Designing an antibody Fv against a high-potential iron-sulfur protein

A site made of loops and a short helical stretch poses a mixed chemical problem: a binder must cover hydrophobic side chains while replacing the water around exposed backbone and polar groups. The target here was such a surface on the high-potential iron-sulfur protein of Oceanospirillum. Binding was never measured, and all structures and outcomes below were computed predictions.

Target sequence: MLLACTAPTIPFISSPVLAAFPVLKERDSAARALHYKADVRDVRHPKYQSGQNCANCQLFNFIDNGCVLFSSNSVSPNGWCQAWVKKV

Starting Fv: VH: EVQLQQPGPVLVKPGASVRMSCKASGYTFTSYNMNWVKQSHGKSLEWIGIINPGRGYIKYNQKFKGKATLTVDTSSSTAYMELNSLTSEDSAVYYCTRMLFDSGSDIGAAYWGQGTSVTVSS VL: DVVLTQTPLSLPVNIGDQASISCKSTKSLDESGSGSLIDWYLQKPGQSPQLLIYLDDNRASGVPDRFSGSGSGTDFTLKISRVEAEDLGVYYCFQLGADFTFGSGTKLEIK

Predicted structure:
């Protein structure tokens, strides 16, 4: 559990051993189902709007480049998929 | 084969806490999210929350923040949900589920436990 | 918050009938970007829910082709081309995205 930012946190003591999760490949079945692209410049999906990417998606975890929807992969921060939702 | 084993019915008193388990087998536990779902008698399903056992990410339905606590024990491939400060409104069947929409090879499949019936009775 | 409203609440049918179940989402402007993706589940009497359709229109493994999903935006439909006895139960749509939410449910039952 990691809270970002400036607050002093409890030791706690989960080290961030960020073993890199395998990078999501656009050809992987889940990636294809969500129309994932590793680079927004390659996105042609009708739901795509300029400015959207994984890095500003609510489902993105900047610590390990993870995504809730791709539970065992890292994603490209400049990528996109159909499930993109605005970070709140 | 993927299985999610949940305990049978429990009877608890108001004000107490209950912790229920969901033991997973047949797949790599740390590679898939685990979801929890409430179904009150004769009512719709309510999504409680999701936990990723491999990276520790947790998200709760706002309605259940403070009520439900999700944890995992990766050494035993078991997910847990604890409900605190029980009232009669918490009487329901609680499912664990590996719902569709996961990065694994099982796109197009979802797996549900058989549910744990919780009865809160004075 | 997103709410999924299913209609009808109860759908009486004869075996062999076609059935159509609607799922409509309300979107808050504060939840922009939620081009909702809908899954469909069936809960048969006495059983846990089972997945029928994922990501709007894809059939889950082992699901017969008489089930089809369609729709986009806020309006989604599940169709059963010829109802069989094993299809009876309660159908739920489920949205994933900013919120993970089940619909209100539609009971498919014999006339």

Numbering is sequential along each chain. Binder residues carry VH or VL, and residues without a chain label belong to the target. Each mutant was compared with the parent sequence, the best design up to that point.

1. In VH F101I + VL D30L + VL G35A, the old phenylalanine had grazed target L34 and L69, the glycine had grazed K47, and the aspartate had no regular partner. Predicted affinity was higher, and this mutant became the parent sequence. The binder shifted: VL A35 lay against A83 and formed a backbone hydrogen bond with W84, while VL G33 and VL S34 bonded to Q52 and K86, respectively. Better seating of this loop probably helped, though no single mutation could be credited.

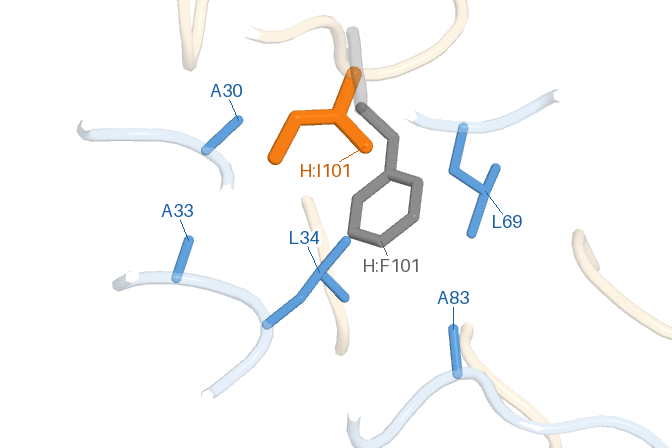
VH F101I is shown with the old side chain in gray, the new one in orange, and target residues including A33, L34 and L69 in blue. Dashes in these pictures mark polar contacts in a single prediction; the description keeps to bonds found in a majority of the models.

2. In VH I51F + VH D102F + VL F100D, the aspartate had hydrogen-bonded to target S71, the phenylalanine had brushed L59 and V68, and the isoleucine had no lasting contact. The binding outlook was likely negative. VH F102 rested against A33, L34, L69 and F70, while VL D100 lost touch with the target. The added hydrophobic contact apparently did not repay the bonds lost to S71, N73, Q52 and Q58.

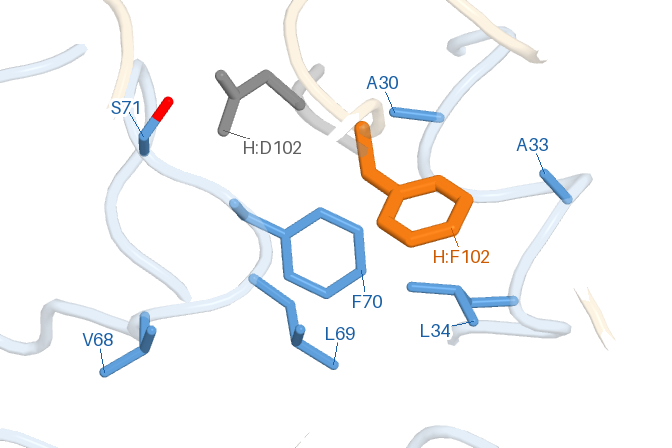
VH D102F is shown with target A33, L34, L69, F70 and S71.

3. In VH S31G + VH L100N + VH I101M, the serine backbone had bonded to target S71, the leucine had grazed V68, and the isoleucine had grazed A33, L34 and L69. The complex was predicted to weaken greatly. The S71 bond survived and VH M101 pressed against L69 and F70, but VH I107 left S29 and VL L96 left L69. The longer methionine may have disturbed neighbouring packing.

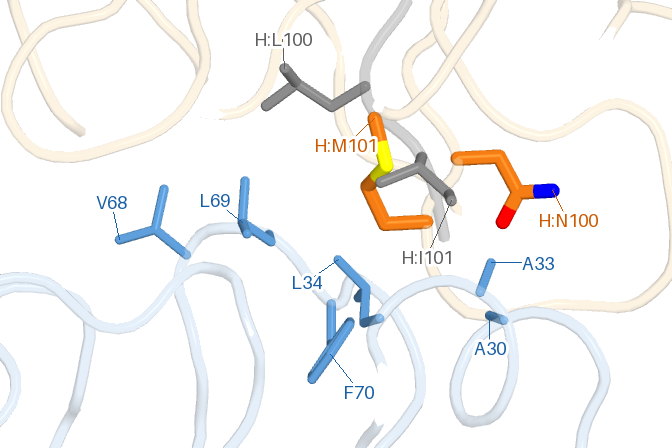
VH I101M and VH L100N are shown with target L34, V68, L69 and F70.

4. VH N33S replaced an asparagine that had hydrogen-bonded to the target's V68 backbone and, through its own backbone, to S71. Judged against the parent sequence, the modelled hold was looser. Serine only skimmed both residues, suggesting that it was too short to keep the V68 bond and offered little packing in exchange.

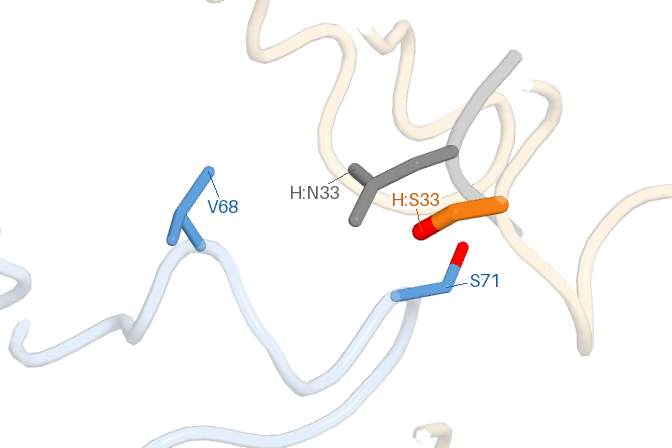
VH N33S is shown with target V68 and S71.

5. In VH R55T + VL L55F + VL A98V + VL F100R, the arginine had a salt bridge to target D64 and bonds to the F70, S71 and N73 backbone. The VL residues had met A33 and L34, Q58, and L59 and V68, respectively. The mutant was predicted to underperform the parent sequence by a wide margin. The binder moved, and VH T55 kept only a contact with F21. Losing the arginine's polar network was a likely cause.

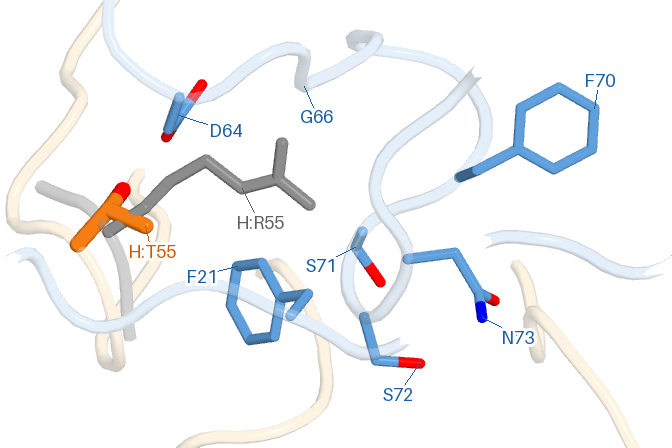
VH R55T is shown with target F21, D64, F70, S71 and N73.

6. In VH N52T + VH G104Y + VH I107L + VL G97Y, the asparagine had bonded to target S71 and the VH glycine to S29. The isoleucine had covered S29 and A30, and the VL glycine had grazed Q58, L59 and V85. Binding dropped sharply, per the model. No reliable arrangement of the complex emerged, so crowding by the tyrosines remained only a guess.

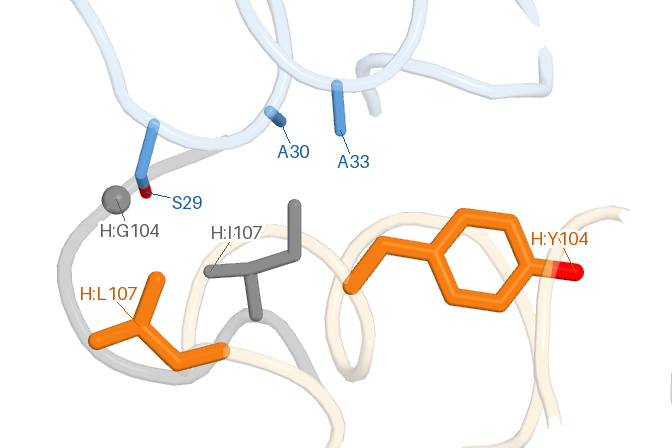
VH I107L and VH G104Y are laid onto the parent pose beside target S29, A30 and A33.

7. VH N52G removed a side chain that had hydrogen-bonded to the target's S71 backbone. Predicted affinity was higher, and the mutation was carried forward. The backbones of VH T30 and VH G54 now bonded to S71, although VH D102 lost a bond to it, and VH N33 reached the L69 backbone. Glycine probably made room for the surrounding main chain to close around S71.

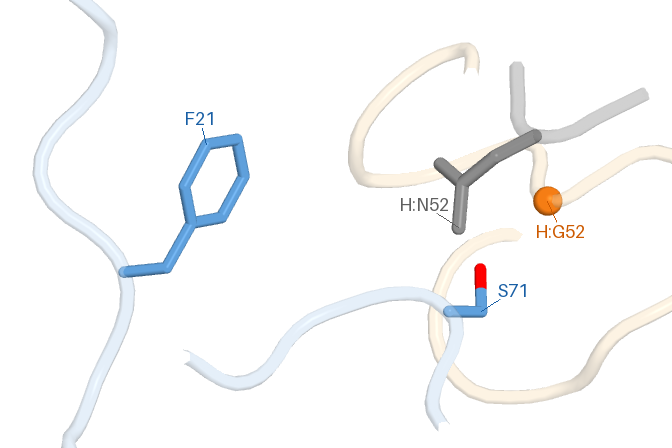
VH N52G is shown with target F21 and S71.

8. In VH S103D + VL G33D + VL D57S, the serine had touched target F70 and bonded to N73, the glycine had skimmed Q49, Q52 and W84, and the aspartate had no regular partner. The predicted effect on binding was negative. VH D103 bonded to S72 and VL D33 met K86, but VL S34 and VL A35 lost their bonds to the K86 and W84 backbone. Loosening that loop may have outweighed the gains.

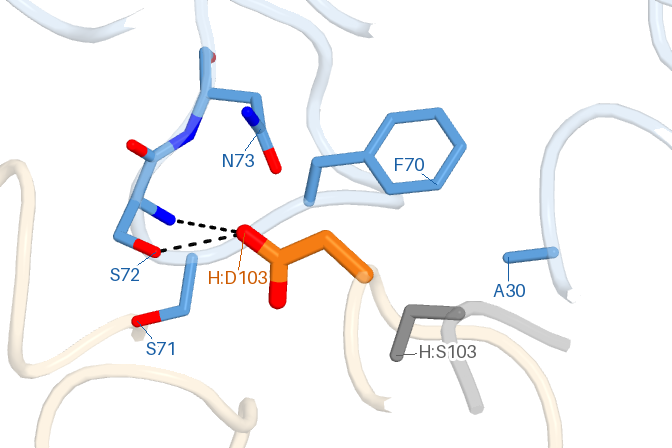
VH S103D is shown with target F70, S72 and N73.

9. In VH N33H + VH Y57F + VL S34N + VL L37Y, the asparagine had bonded to target V68 and L69, and the tyrosine had rested on V68. The serine had engaged V85 and K86, and the leucine Q82 and A83. With these mutations, the modelled complex weakened greatly. VL N34 lacked the K86 bond, and VH T30 and VH G54 let go of S71, perhaps because the histidine ring crowded that residue.

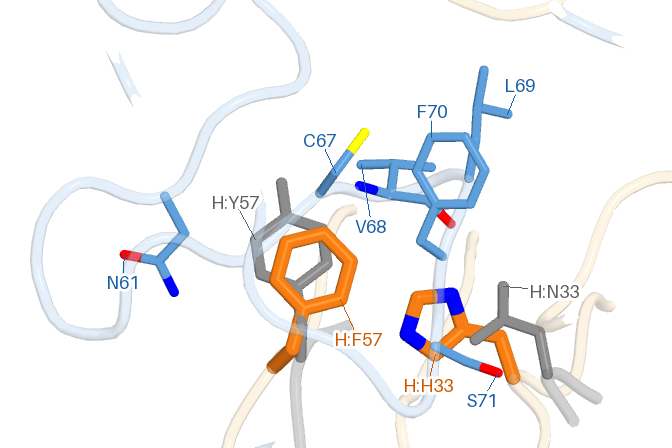
VH N33H and VH Y57F are shown with target V68, L69 and S71.

10. In VH N33T + VH L100N + VH S103D + VH A109L, the asparagine had bonded to the target's V68 and L69 backbone, the serine had engaged F70 and N73, and the others had no lasting contact. The predicted hold was firmer, and all four mutations were kept. VH T33 sat against S71, while VH D103 now bonded to S29 and formed a salt bridge with R32. That attachment to the helix plausibly helped. VH S103D and VH L100N had each appeared in a rejected mutant, so context seemed to matter.

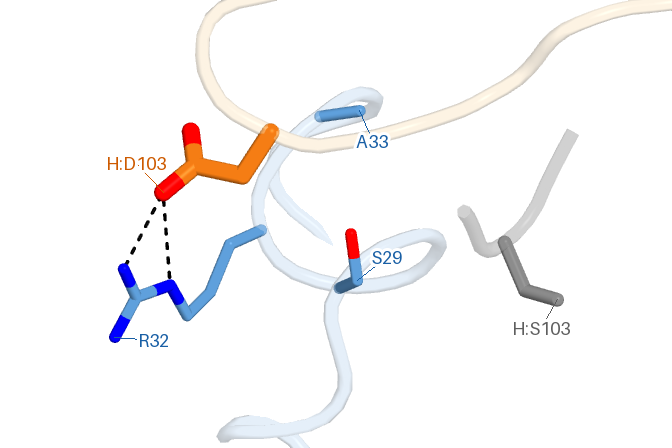
VH S103D is shown with target S29, R32 and A33, with the old binder laid onto the new pose.

11. In VH I58T + VH M99L + VL L29E + VL G33D, the methionine had grazed target L69, the glycine backbone had bonded to Q52, and the others had no regular partner. The mutant was predicted to outperform the parent sequence and replaced it. VL D33 kept the Q52 bond and added contact with W84. This may explain the gain, although the mutation was never tested alone.

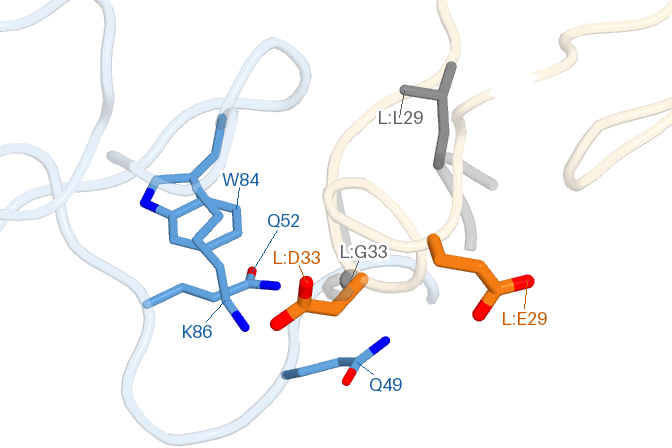
VL G33D and VL L29E are shown with target Q49, Q52, W84 and K86.

12. In VH R55E + VH D103Y + VL D33Q + VL S34W, the VH residues had formed salt bridges with target D64 and R32, and the VL pair had engaged Q52 and W84 through K86. Computed binding dropped steeply. Both salt bridges disappeared, and the new VL residues made only glancing contact. Placing a glutamate near the acidic D64 probably added to the cost.

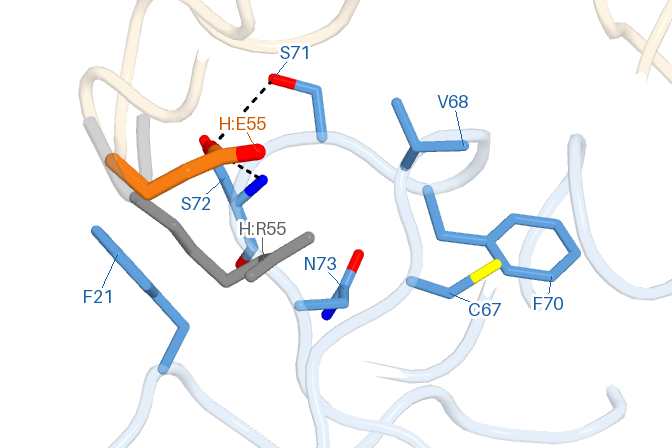
VH R55E is shown with target F21, S71, S72 and N73.

13. In VH T30N + VH I101Y + VL A35L, the threonine backbone had bonded to target S71 and S72, the isoleucine had covered A30 and L34, and the alanine had engaged A83 and W84. Predicted affinity was lower. The mutated VH positions kept their partners, but VL L35 moved to K47, W80 and Q82 and lost the W84 bond. Leucine was perhaps too bulky to let the backbones meet.

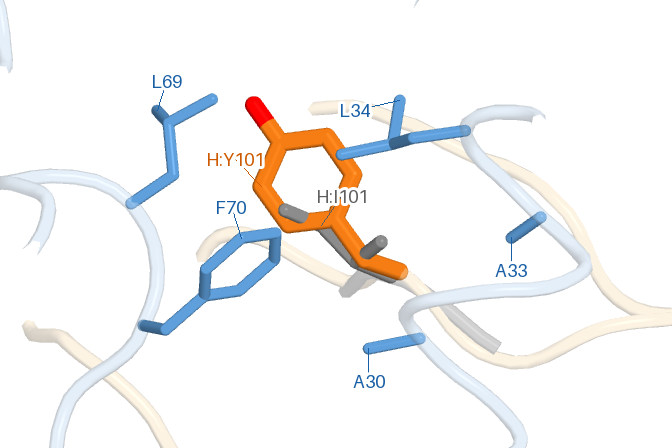
VH I101Y is shown with target A30, L34 and L69.

14. In VH I50E + VH R55K + VH L99I, the isoleucine had lain against target V68, the arginine had held D64 and the nearby backbone, and the leucine had brushed L69. The predicted binding outlook was strongly negative. The binder could not be placed reliably, leaving no contacts to interpret. In general, lysine cannot reproduce arginine's spread of hydrogen bonds, and glutamate suits a valine neighbour poorly.

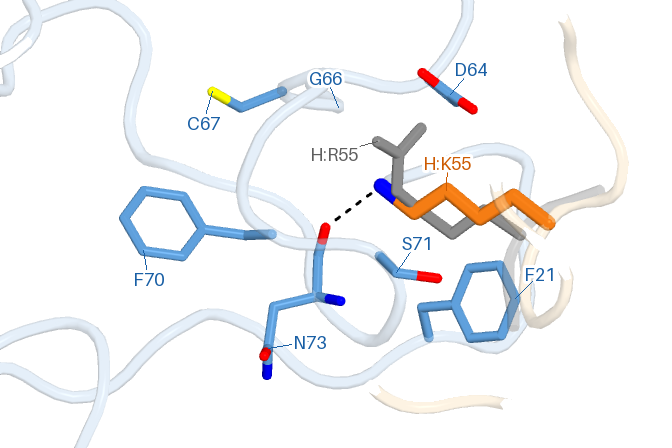
VH R55K is shown with target F21, D64, C67, F70 and N73.

15. In VH I50L + VH G54D + VL A35G + VL A98G, the isoleucine had touched target V68, the glycine backbone had bonded to S71, and the alanines had rested on A83 and V85. The complex was expected to weaken greatly. VH D54 bonded to S72 instead, and VH R55 lost its backbone bond with S71. Disturbing that turn and losing the alanines' methyl packing could both have contributed.

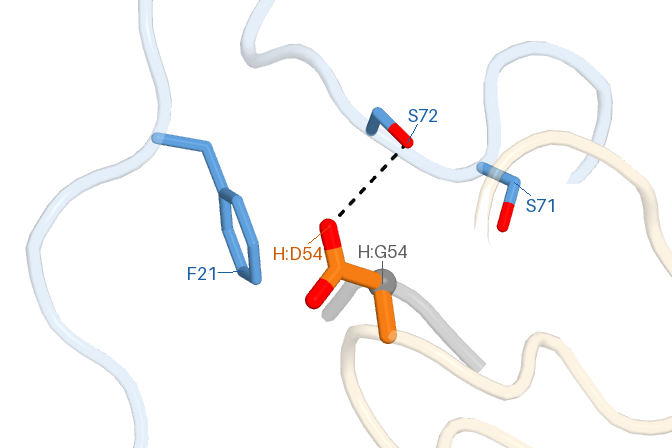
VH G54D is shown with target F21, S71 and S72.

16. VL L37Q replaced a leucine that had lain against target Q82 and A83. The predicted hold was neither firmer nor looser, and the parent sequence stayed. Glutamine only brushed Q82, while contacts elsewhere came and went, suggesting that the leucine's packing was dispensable.

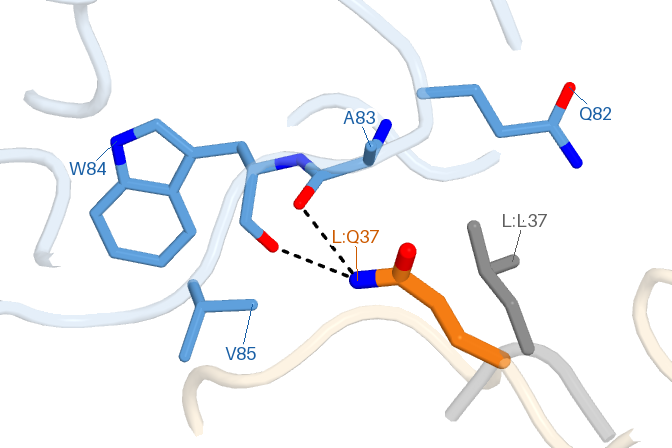
VL L37Q is shown with target Q82, A83, W84 and V85.

17. In VH Y32L + VH L99A + VL D56Q + VL G97S, the old residues had lightly touched target S71, L69, K47, and L59 with V85, respectively. The mutant was predicted to fall far short of the parent sequence. VH A99 and VL Q56 lost contact, and VH Y57 lost its bond to V68. These modest changes did not readily explain so large a drop.

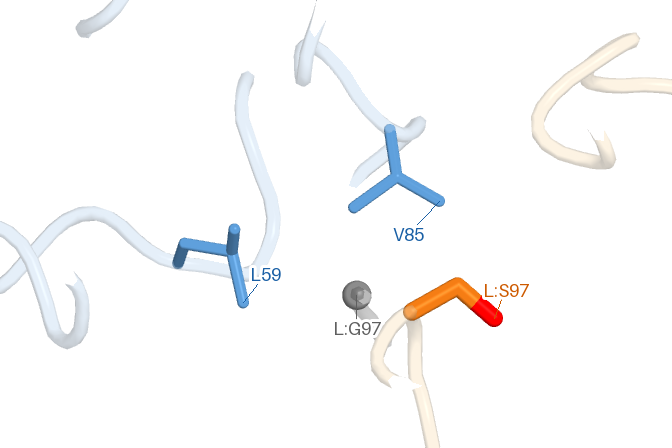
VL G97S is shown with target L59 and V85.

The best design was mutant 11, which combined the mutations of mutants 1, 7, 10 and 11. It was predicted to bind far better than the starting Fv, and its interface was modelled with confidence.

Final Fv: VH: EVQLQQPGPVLVKPGASVRMSCKASGYTFTSYTMNWVKQSHGKSLEWIGIIGPGRGYTKYNQKFKGKATLTVDTSSSTAYMELNSLTSEDSAVYYCTRLNIDDGSDIGLAYWGQGTSVTVSS VL: DVVLTQTPLSLPVNIGDQASISCKSTKSELESDSASLIDWYLQKPGQSPQLLIYLDDNRASGVPDRFSGSGSGTDFTLKISRVEAEDLGVYYCFQLGADFTFGSGTKLEIK

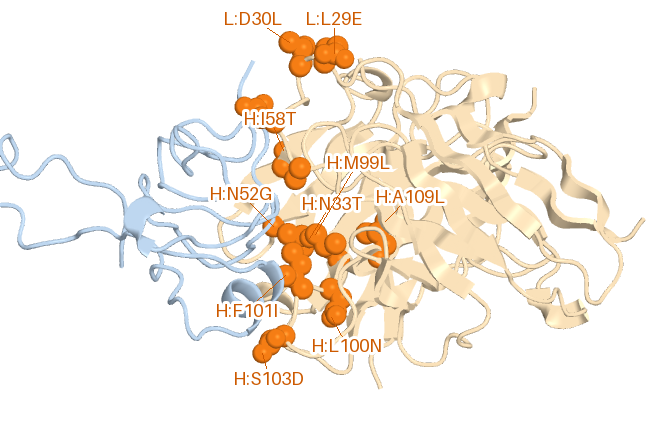
The final complex is shown with the target in pale blue, the binder in pale orange, and side chains that differ from the start as orange spheres.

At the target's loop from D64 to N73, the predictions favored arginine at VH 55, pairing with D64 and donating hydrogen bonds to exposed backbone. They also favored glycines at VH 52 and VH 54, apparently letting the main chain approach S71; VH N52G was the only gain traced to a single mutation. VH T33 sat against S71, and the hydrophobic side chains of VH I50, VH Y57 and VL F100 covered V68.

At the target helix, the favored design set aspartate at VH 103 against R32, with isoleucines at VH 101 and VH 107 over A30, A33 and L34. Along target A83 to K86, it used compact residues, VL D33, VL S34 and VL A35, consistent with close backbone contact. VL 37 tolerated a polar replacement.

The predictions argued against replacing VH R55, enlarging VL 34 or VL 35, putting charge at VH 50 or VL 100, and trading hydrogen bonds for aromatic bulk. These cautions came from mutants with several mutations, so each remained an inference.